# Designing a minibinder for a Bacteroidales TPR end-of-group domain-containing protein

The target is a TPR end-of-group domain-containing protein from Bacteroidales.

Target sequence: MATKYKPDDYESYNNWGSALCELAQRSSREKAEVVFREAIDKFHKAIEYGGRSYNLACLHAIRNEKGESLKYLDRSLSGREVTVEFVEQDKDWRGLS

Starting binder sequence: SELLERLSRRAEEIAEQIQEFRRRAKTEKEREKGEMIWKRLQEIRAEMAKAKSLEELRDVERKIHKAMLFLEAAMYAQAEREAEEAAAS

A model of the two together, with the target as the first chain:
């Protein structure tokens, strides 16, 4: 049985947020800030509709925002959205001290 | 080797912090996280004991770093729960 939220609802927001995150990483510093904020909004929408927290954790890790990144990483691991092995392989965490 | 000694000391420090986290655990989720991270660290220590090259020690170093991040994430959530309980009392 699916959850009470349809997969398409949060998947669309996740895909949108991911595309914005990629765009931000290729953008000038000033534009990147605006685009990252938009990506954050989309990832929060995904979570609101029953989606995963992992992408938001990754976004904050890329931005070197340790407190926020670890907050959402913990939610993701606790909810079994990803395994520790998956996170170990993910390059988004390499820059976080 | 110097890298091996540094990694061994770091792993021991993380192990001590994991046990402190587990001692303070009050929820099933916290106990599960402590067990998961502890088990992963013991696996990494076993890899470290078998490492024969600088390349293998660098792999161990990356895994120890991730174990530290997993622990810090769990500790952050535990601190939030403790603060919420203090505010509610």
């Amino acid at each position: 049985m699916a959850t009470k939220y349809k997969p398409d609802d949060y998947e669309s927001y996740n895909n949108w947020g991911s595309a914005l995150c990629e765009l931000a990483q290729r953008s000038s510093r000033e534009k990147a800030e605006v685009v990252f904020r938009e990506a954050i909004d989309k990832f929060h929408k995904a979570i609101e509709y029953g989606g995963r927290s992992y992408n938001l954790a990754c976004l904050h890790a890329i931005r070197n925002e340790k407190g926020e990144s670890l907050k959402y990483l913990d939610r993701s691991l606790s909810g079994r959205e990803v395994t520790v092995e998956f996170v170990e392989q993910d390059k988004d965490w390499r820059g976080l001290s | 080797s110097e890298l091996l000694e540094r990694l061994s000391r770091r792993a021991e420090e993380i192990a001590e912090q994991i046990q402190e986290f587990r001692r303070r655990a009050k929820t099933e989720k916290e106990r599960e996280k402590g067990e998961m991270i502890w088990k992963r660290l013991q696996e990494i220590r076993a890899e470290m004991a078998k490492a024969k090259s600088l390349e293998e020690l660098r792999d161990v170093e990356r895994k120890i770093h991730k174990a530290m991040l997993f622990l810090e994430a769990a500790m952050y959530a535990q601190a939030e729960r403790e603060a919420e309980e203090a505010a509610a009392s």

All structures and binding outcomes here are computed predictions, and none comes from a laboratory measurement.

## Round 1: Tyr76 to His and Ala77 to Thr

With Tyr76 to His and Ala77 to Thr, the binder is predicted to bind more weakly than the starting design. Both swaps put small or medium polar side chains on the binder's third helix. Neither design settles into a reliable position on the target, so contacts cannot explain the drop.

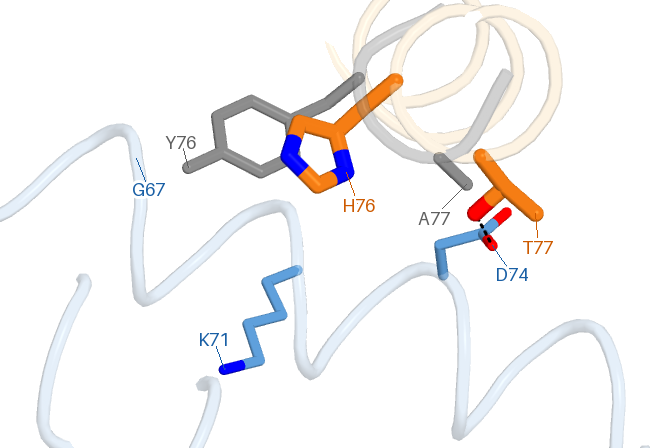
Binder swaps Tyr76 to His and Ala77 to Thr near target Gly67, Lys71 and Asp74, with old side chains gray, new ones orange and target residues blue. The close-ups each come from a single predicted structure, whose polar contacts are dashed; the text counts only contacts that most of the models share.

## Round 2: Glu72 to Asp

The Glu72 to Asp variant is expected to bind more weakly than the starting design, still the best design so far. The swap keeps a negative charge on the third helix but shortens its reach. The binder's placement is too uncertain to say whether reach matters here.

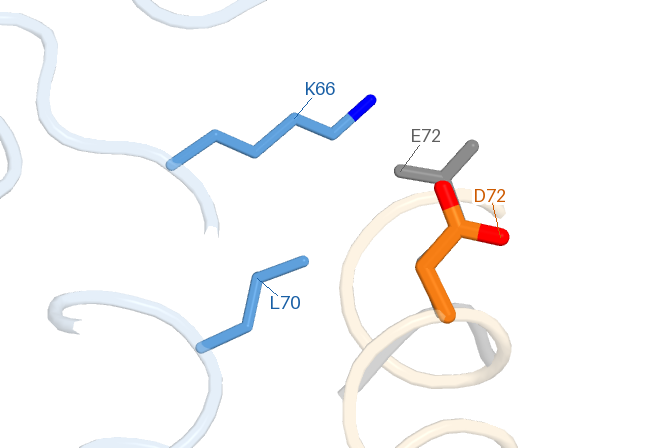
Binder Glu72 to Asp, shown with target Lys66 and Leu70.

## Round 3: His65 to Tyr and Tyr76 to Glu

With His65 to Tyr and Tyr76 to Glu, predicted binding weakens. The third helix gains a larger ring at one position and trades a ring for an acid at the other. No dependable arrangement emerges, and the two effects cannot be separated.

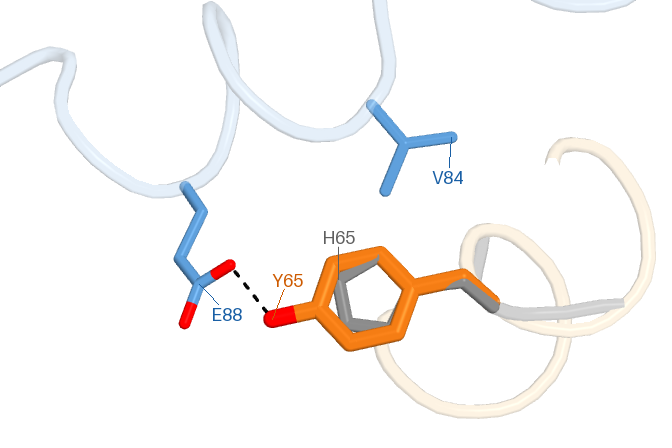
Binder His65 to Tyr near target Val84 and Glu88, with the old binder superimposed on the new pose.

## Round 4: Lys66 to Ala and Ala73 to Arg

Computationally, the binder carrying Lys66 to Ala and Ala73 to Arg compares unfavorably with the starting design. Together the swaps move a long, positive side chain about two turns along the third helix. The docking remains unresolved and offers no explanation.

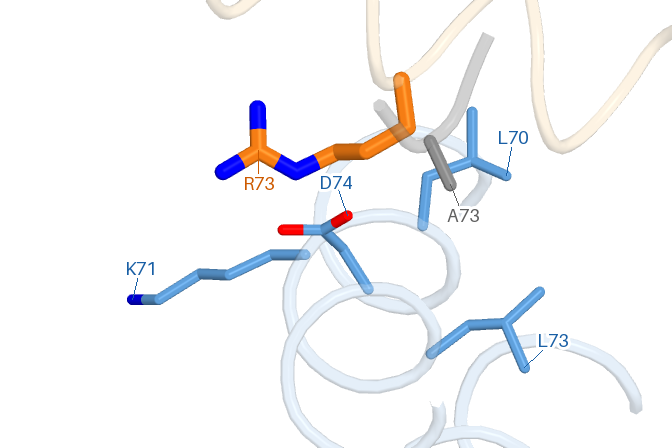
Binder Ala73 to Arg, shown with target Leu70, Lys71, Leu73 and Asp74.

## Round 5: Ala74 to Tyr

Here is the call for Ala74 to Tyr: predicted binding is down. A large aromatic group replaces a methyl on the third helix, but the model gives no trustworthy view of what it meets.

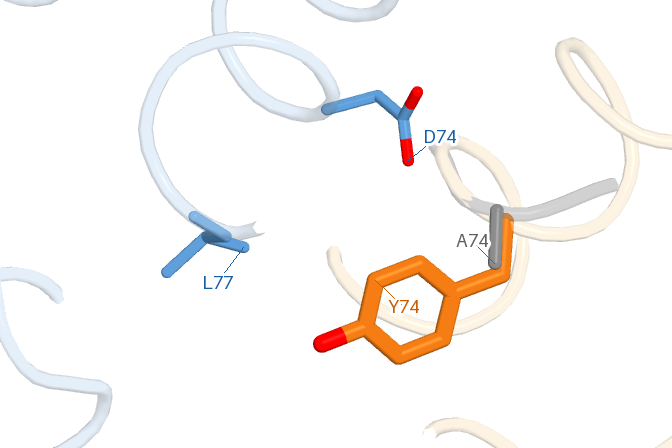
Binder Ala74 to Tyr, shown with target Asp74 and Leu77.

## Round 6: His65 to Tyr

Evaluated alone, His65 to Tyr gives a binder predicted to bind more weakly than the starting design. Tyrosine is therefore unfavorable here even without its partner swap from round 3, although the uncertain placement hides the reason.

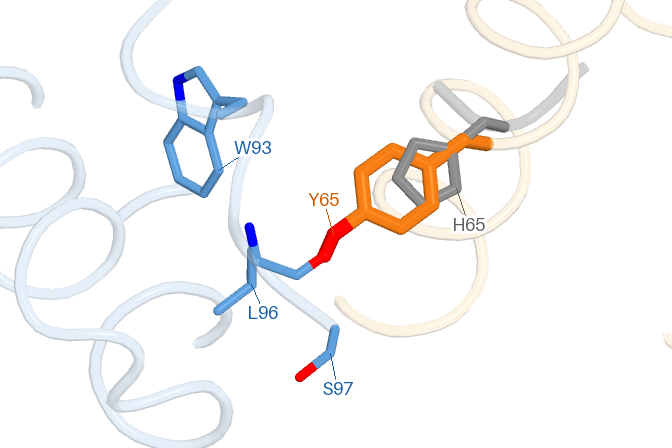
Binder His65 to Tyr, shown with target Trp93, Leu96 and Ser97.

## Round 7: Arg40 to Trp and Met68 to Arg

The variant with Arg40 to Trp and Met68 to Arg is predicted to show weaker binding than the starting design. The binder's second helix loses a positive charge and its third gains one. There are again no reliable contacts to interpret, and the starting design remains the best design so far.

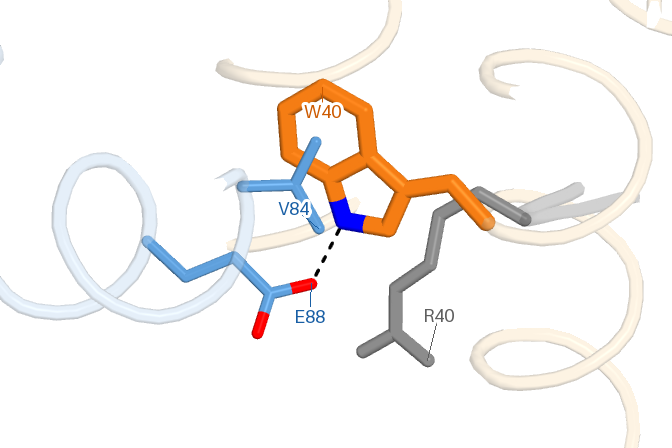
Binder Arg40 to Trp, shown with target Val84 and Glu88.

## Round 8: Arg6 to Met

With Arg6 to Met, predicted binding improves, and the swap is carried forward. Met6 sits on the binder's first helix and makes no consistent contact with the target, so the interface does not explain the gain. An indirect effect on the binder's own fold is possible.

This design does have a readable interface. Binder Arg40 and Glu72 form salt bridges with target Glu88 and Lys66, respectively, while binder Phe70 rests on a largely hydrophobic patch.

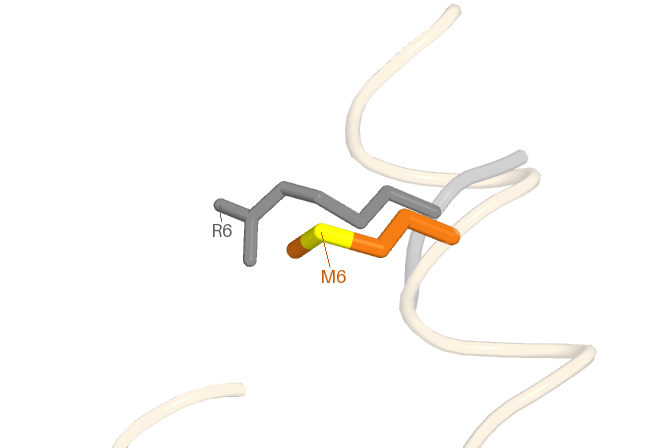
Binder Arg6 to Met, with no target residue close enough to draw.

## Round 9: Arg40 to Gln and Glu72 to Ala

The binder carrying Arg40 to Gln and Glu72 to Ala is computed to bind far less well than the best design so far. Before the swaps, binder Arg40 lies against target Val84 and Glu85 and pairs with Glu88, while binder Glu72 pairs with target Lys66. Neutral replacements can form neither salt bridge, and the variant has no reliable placement. These charge pairs may help hold the binder in register, though their separate contributions are unknown.

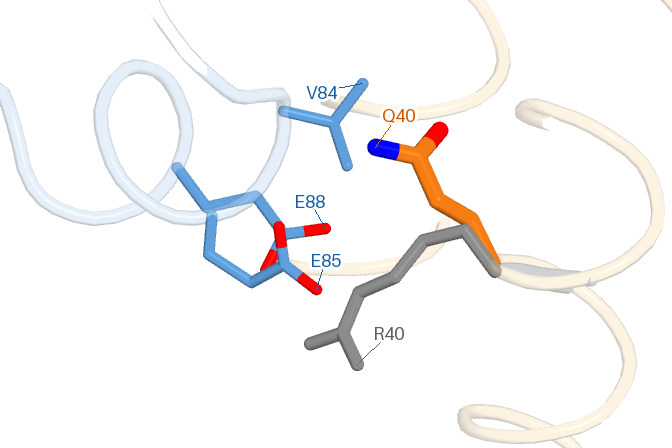
Binder Arg40 to Gln near target Val84, Glu85 and Glu88, with the variant superimposed on the earlier design's pose.

## Round 10: Phe70 to Lys

The call for Phe70 to Lys is that predicted binding is sharply down. The binder's phenylalanine, on the third helix, touches target Leu73, Leu77, Val84, Val87 and Glu88. With lysine, the model no longer finds a convincing arrangement. The likely cause is the cost of burying a charge among leucines and valines, which nearby Glu88 apparently cannot offset.

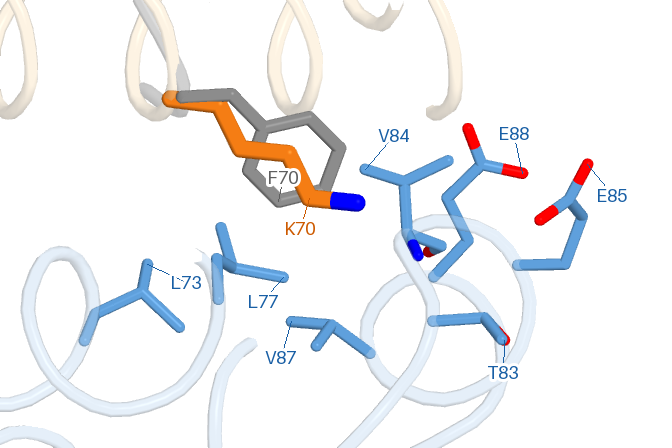
Binder Phe70 to Lys, superimposed on the earlier design's pose, with target Leu73, Leu77, Thr83, Val84, Glu85, Val87 and Glu88.

## Round 11: Lys66 to Ile

Evaluated next, Lys66 to Ile gives a binder predicted to bind far more strongly than the best design so far, and the swap is kept. The binder's lysine lies against target Glu88 and Trp93 without forming a salt bridge. Isoleucine keeps both neighbors and adds target Val87.

A branched hydrophobic side chain probably fills this spot better and avoids burying an unpaired charge. Alanine, tried alongside another swap in round 4, would supply little of that bulk. The gain comes even though binder Arg40 loses touch with target Glu85, and binder Phe70 with target Glu88.

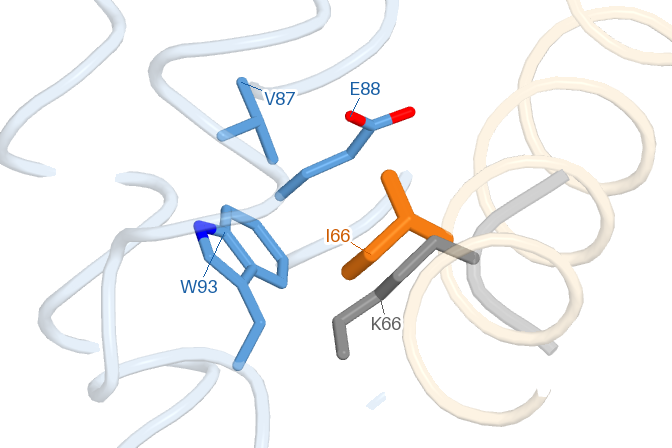
Binder Lys66 to Ile, shown with target Val87, Glu88 and Trp93.

## Round 12: Lys33 to Glu and His65 to Trp

The variant with Lys33 to Glu and His65 to Trp is expected to bind far more weakly than the best design so far. On the second helix, binder Lys33 forms a salt bridge with target Asp74 and a hydrogen bond with Ser78. Glutamate loses both and puts a negative charge beside Asp74. Binder Lys29 steps in to pair with Asp74 and touch Ser78, evidently without rescuing the design.

Binder His65 hydrogen-bonds to the backbone of target Leu96 and touches Ser97, whereas tryptophan only leans on Leu96. Binder Ile66 also loses target Trp93. Charge repulsion and an oversized ring are both plausible causes.

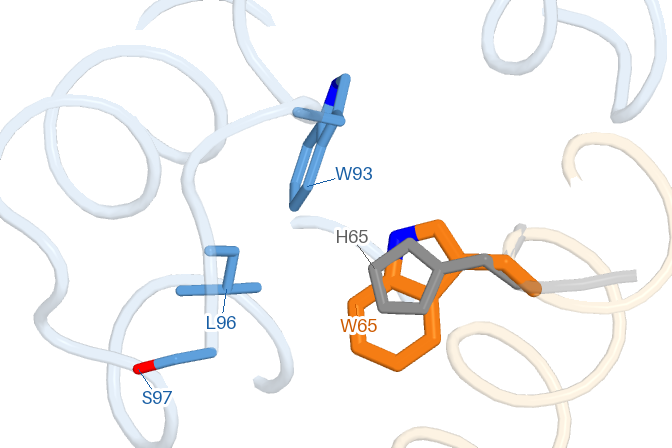
Binder His65 to Trp, shown with target Trp93, Leu96 and Ser97.

## Round 13: Lys63 to Arg and Ala77 to Leu

With Lys63 to Arg and Ala77 to Leu, predicted binding weakens greatly. Binder Arg63 keeps the lysine's contact with target Glu88 and adds a salt bridge to it. Binder Ala77 only grazes target Asp74, while leucine presses a hydrophobic group against that acid.

Elsewhere, binder Phe70 trades target Leu73 and Val87 for Asp74, and binder Glu32 loses its salt bridge to target Arg80. The added bulk may push the helix off its hydrophobic seat, but neither swap is isolated.

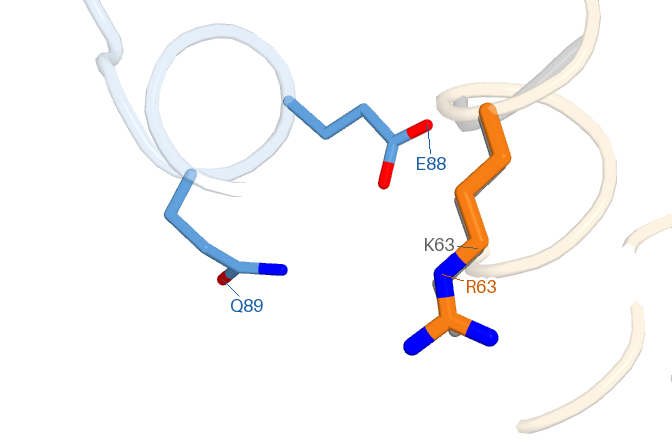
Binder Lys63 to Arg, shown with target Glu88 and Gln89.

## Round 14: Lys63 to Glu and Leu69 to His

Computationally, the binder carrying Lys63 to Glu and Leu69 to His compares very unfavorably with the best design so far. It also docks differently. Binder position 63 leaves target Glu88 to pair with target Lys66 and touch Leu70. Binder position 69 leaves target Leu70 and Leu96, and its histidine meets Leu77 and hydrogen-bonds to Ser78.

An acid facing Glu88 and a polar ring between leucines would each suit the earlier arrangement poorly, which may explain the move.

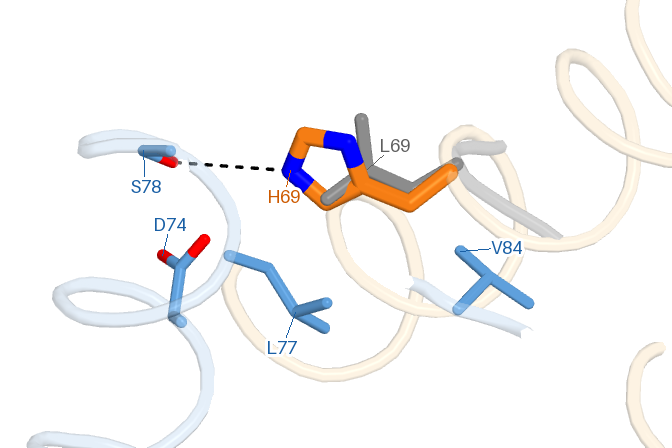
Binder Leu69 to His near target Asp74, Leu77, Ser78 and Val84, with the old binder superimposed on the new pose.

## Round 15: Lys63 to Arg and Glu72 to Asp

Here is the call for Lys63 to Arg with Glu72 to Asp: predicted binding is down. Binder Arg63 again adds a salt bridge to target Glu88, and binder Asp72 preserves the one to target Lys66. Binder His65 gains a hydrogen bond to the backbone of target Trp93 and loses contact with Ser97. These changes do not explain the decline, but they show that an extra salt bridge need not raise predicted affinity.

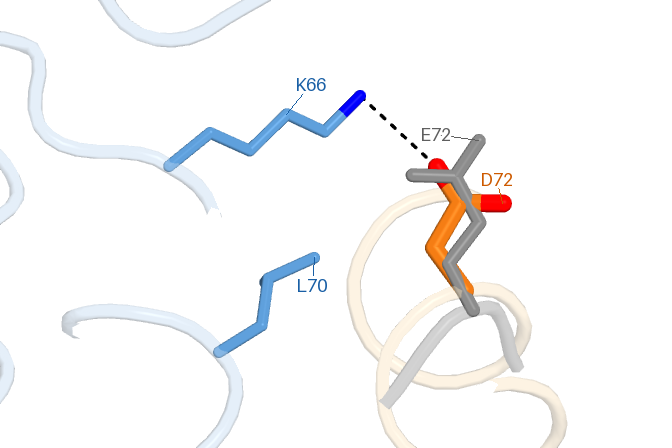
Binder Glu72 to Asp, shown with target Lys66 and Leu70.

## Round 16: Lys29 to Glu and Phe70 to Val

Evaluated together, Lys29 to Glu and Phe70 to Val give a binder predicted to bind more strongly than the best design so far. Both are carried forward. On the second helix, binder Lys29 has no lasting target contact, while glutamate hydrogen-bonds to target Ser78 despite lying near the like charge of Asp74.

Binder Val70 keeps target Leu77 and Val84 but gives up Leu73 and Val87, and binder Arg40 regains target Glu85. Unlike lysine, valine preserves the hydrophobic character of this spot, and its smaller size may let the helices settle more comfortably. The gain cannot be assigned to either swap alone.

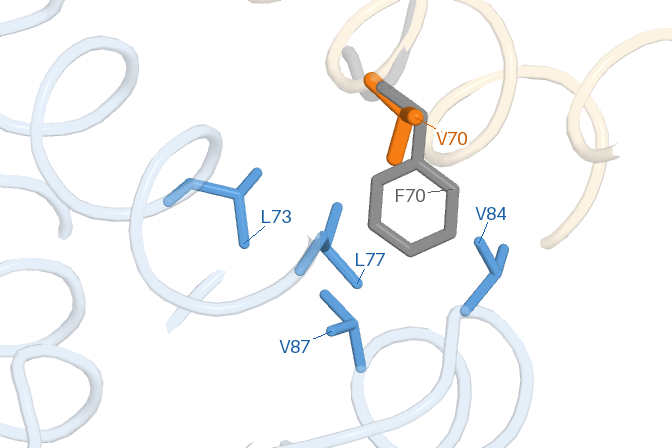
Binder Phe70 to Val, shown with target Leu73, Leu77, Val84 and Val87.

## Round 17: Arg40 to His and Ala73 to Phe

The variant with Arg40 to His and Ala73 to Phe is predicted to show much weaker binding than the best design so far. Its position on the target becomes uncertain. Histidine is shorter than arginine and mostly neutral, so it is a poor substitute in the salt bridge to target Glu88 and may not reach Val84 and Glu85. Binder Ala73 sits against target Leu70 and Asp74, where a phenyl ring may not fit. Either swap could be responsible.

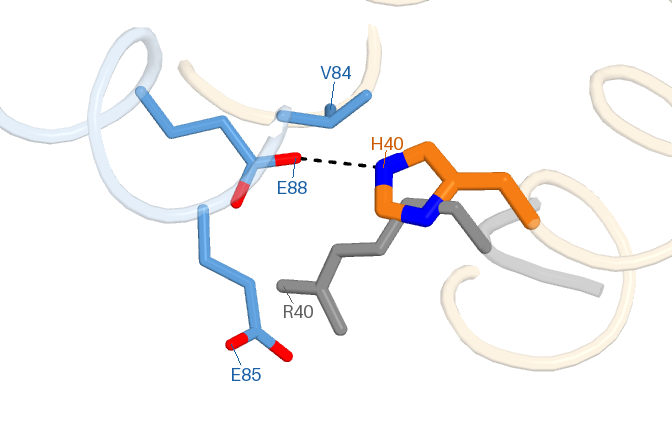
Binder Arg40 to His, shown with target Val84, Glu85 and Glu88.

## Round 18: Arg62 to Asn

With Arg62 to Asn, predicted binding holds steady, and the swap is not adopted. Asparagine on the third helix keeps the hydrogen bond to the backbone of target Glu88 and removes a positive charge near target Arg94. Binder His65 gains a hydrogen bond to the backbone of target Trp93 but loses Ser97, and binder Lys33 loses its bond to target Ser78. These small changes may cancel out.

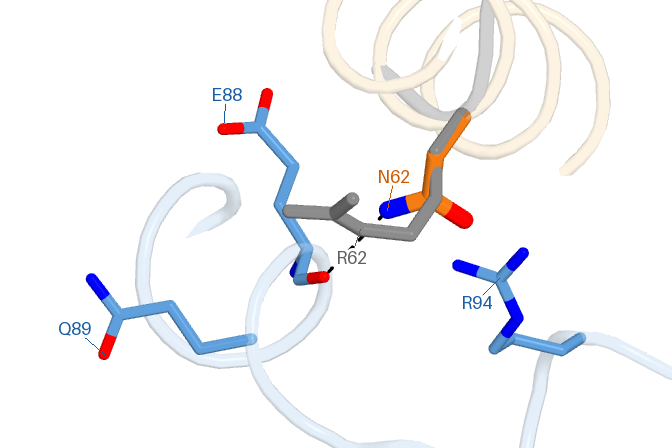
Binder Arg62 to Asn, shown with target Glu88, Gln89 and Arg94.

## Round 19: Glu72 to Asp

The binder carrying Glu72 to Asp is computed to bind comparably to the best design so far, and glutamate stays. The shorter acid still pairs with target Lys66, although binder Lys33 loses its hydrogen bond to target Ser78. Since this swap is unfavorable in round 2 and part of an unfavorable pair in round 15, tolerance for it seems to depend on the rest of the binder.

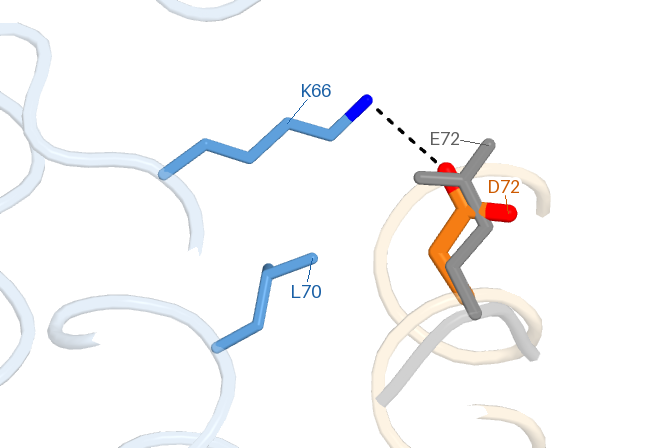
Binder Glu72 to Asp, shown with target Lys66 and Leu70.

## The resulting design

The overall best is the design from round 16, carrying Arg6 to Met, Lys29 to Glu, Lys66 to Ile and Phe70 to Val. It has a confidently modelled interface and is predicted to bind far more strongly than the starting design.

Final binder sequence: SELLEMLSRRAEEIAEQIQEFRRRAKTEEEREKGEMIWKRLQEIRAEMAKAKSLEELRDVERKIHIAMLVLEAAMYAQAEREAEEAAAS

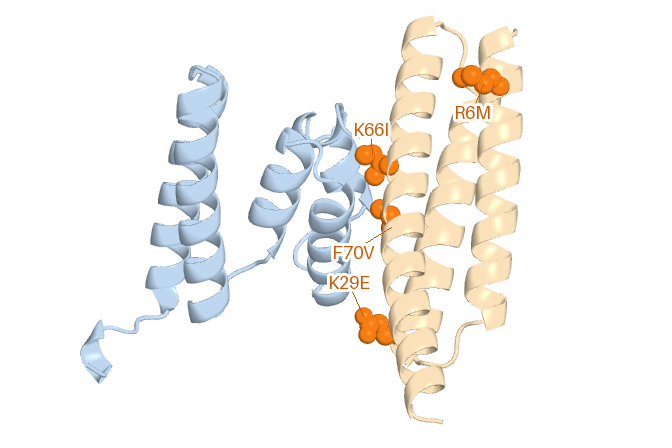
The whole final complex, with the target pale blue, the binder pale orange and side chains that differ from the start as orange spheres.

## What this target wants from a binder

The predictions favor a hydrophobic center supplied mainly by the binder's third helix. Binder Ile66, against target Val87, Glu88 and Trp93, is the best-supported choice because a single swap isolates its large gain. Binder Val70 covers target Leu77 and Val84, Leu69 meets target Leu70 and Leu96, and the untested Met36 adds contact with target Val84. Lysine is disfavored at binder positions 66 and 70.

Around that center, the predictions favor complementary charges: binder Arg40 with target Glu88, Lys33 with target Asp74, and an acid at position 72 with target Lys66. Support for these comes mostly from paired swaps, and the bridge from binder Glu32 to target Arg80 is never tested directly. Binder His65 and Glu29 supply hydrogen bonds to the target's Leu96 backbone and Ser78, respectively, while binder position 62 accepts either arginine or asparagine. Met6 is worth keeping, although its benefit is unexplained.

The predictions argue against larger rings at binder position 65 and tyrosine at 74. More tentatively, since these swaps come only in pairs, they disfavor enlarging binder Ala73 or Ala77, making Leu69 polar, reversing the charge of Lys33, and replacing Arg40 or Lys63.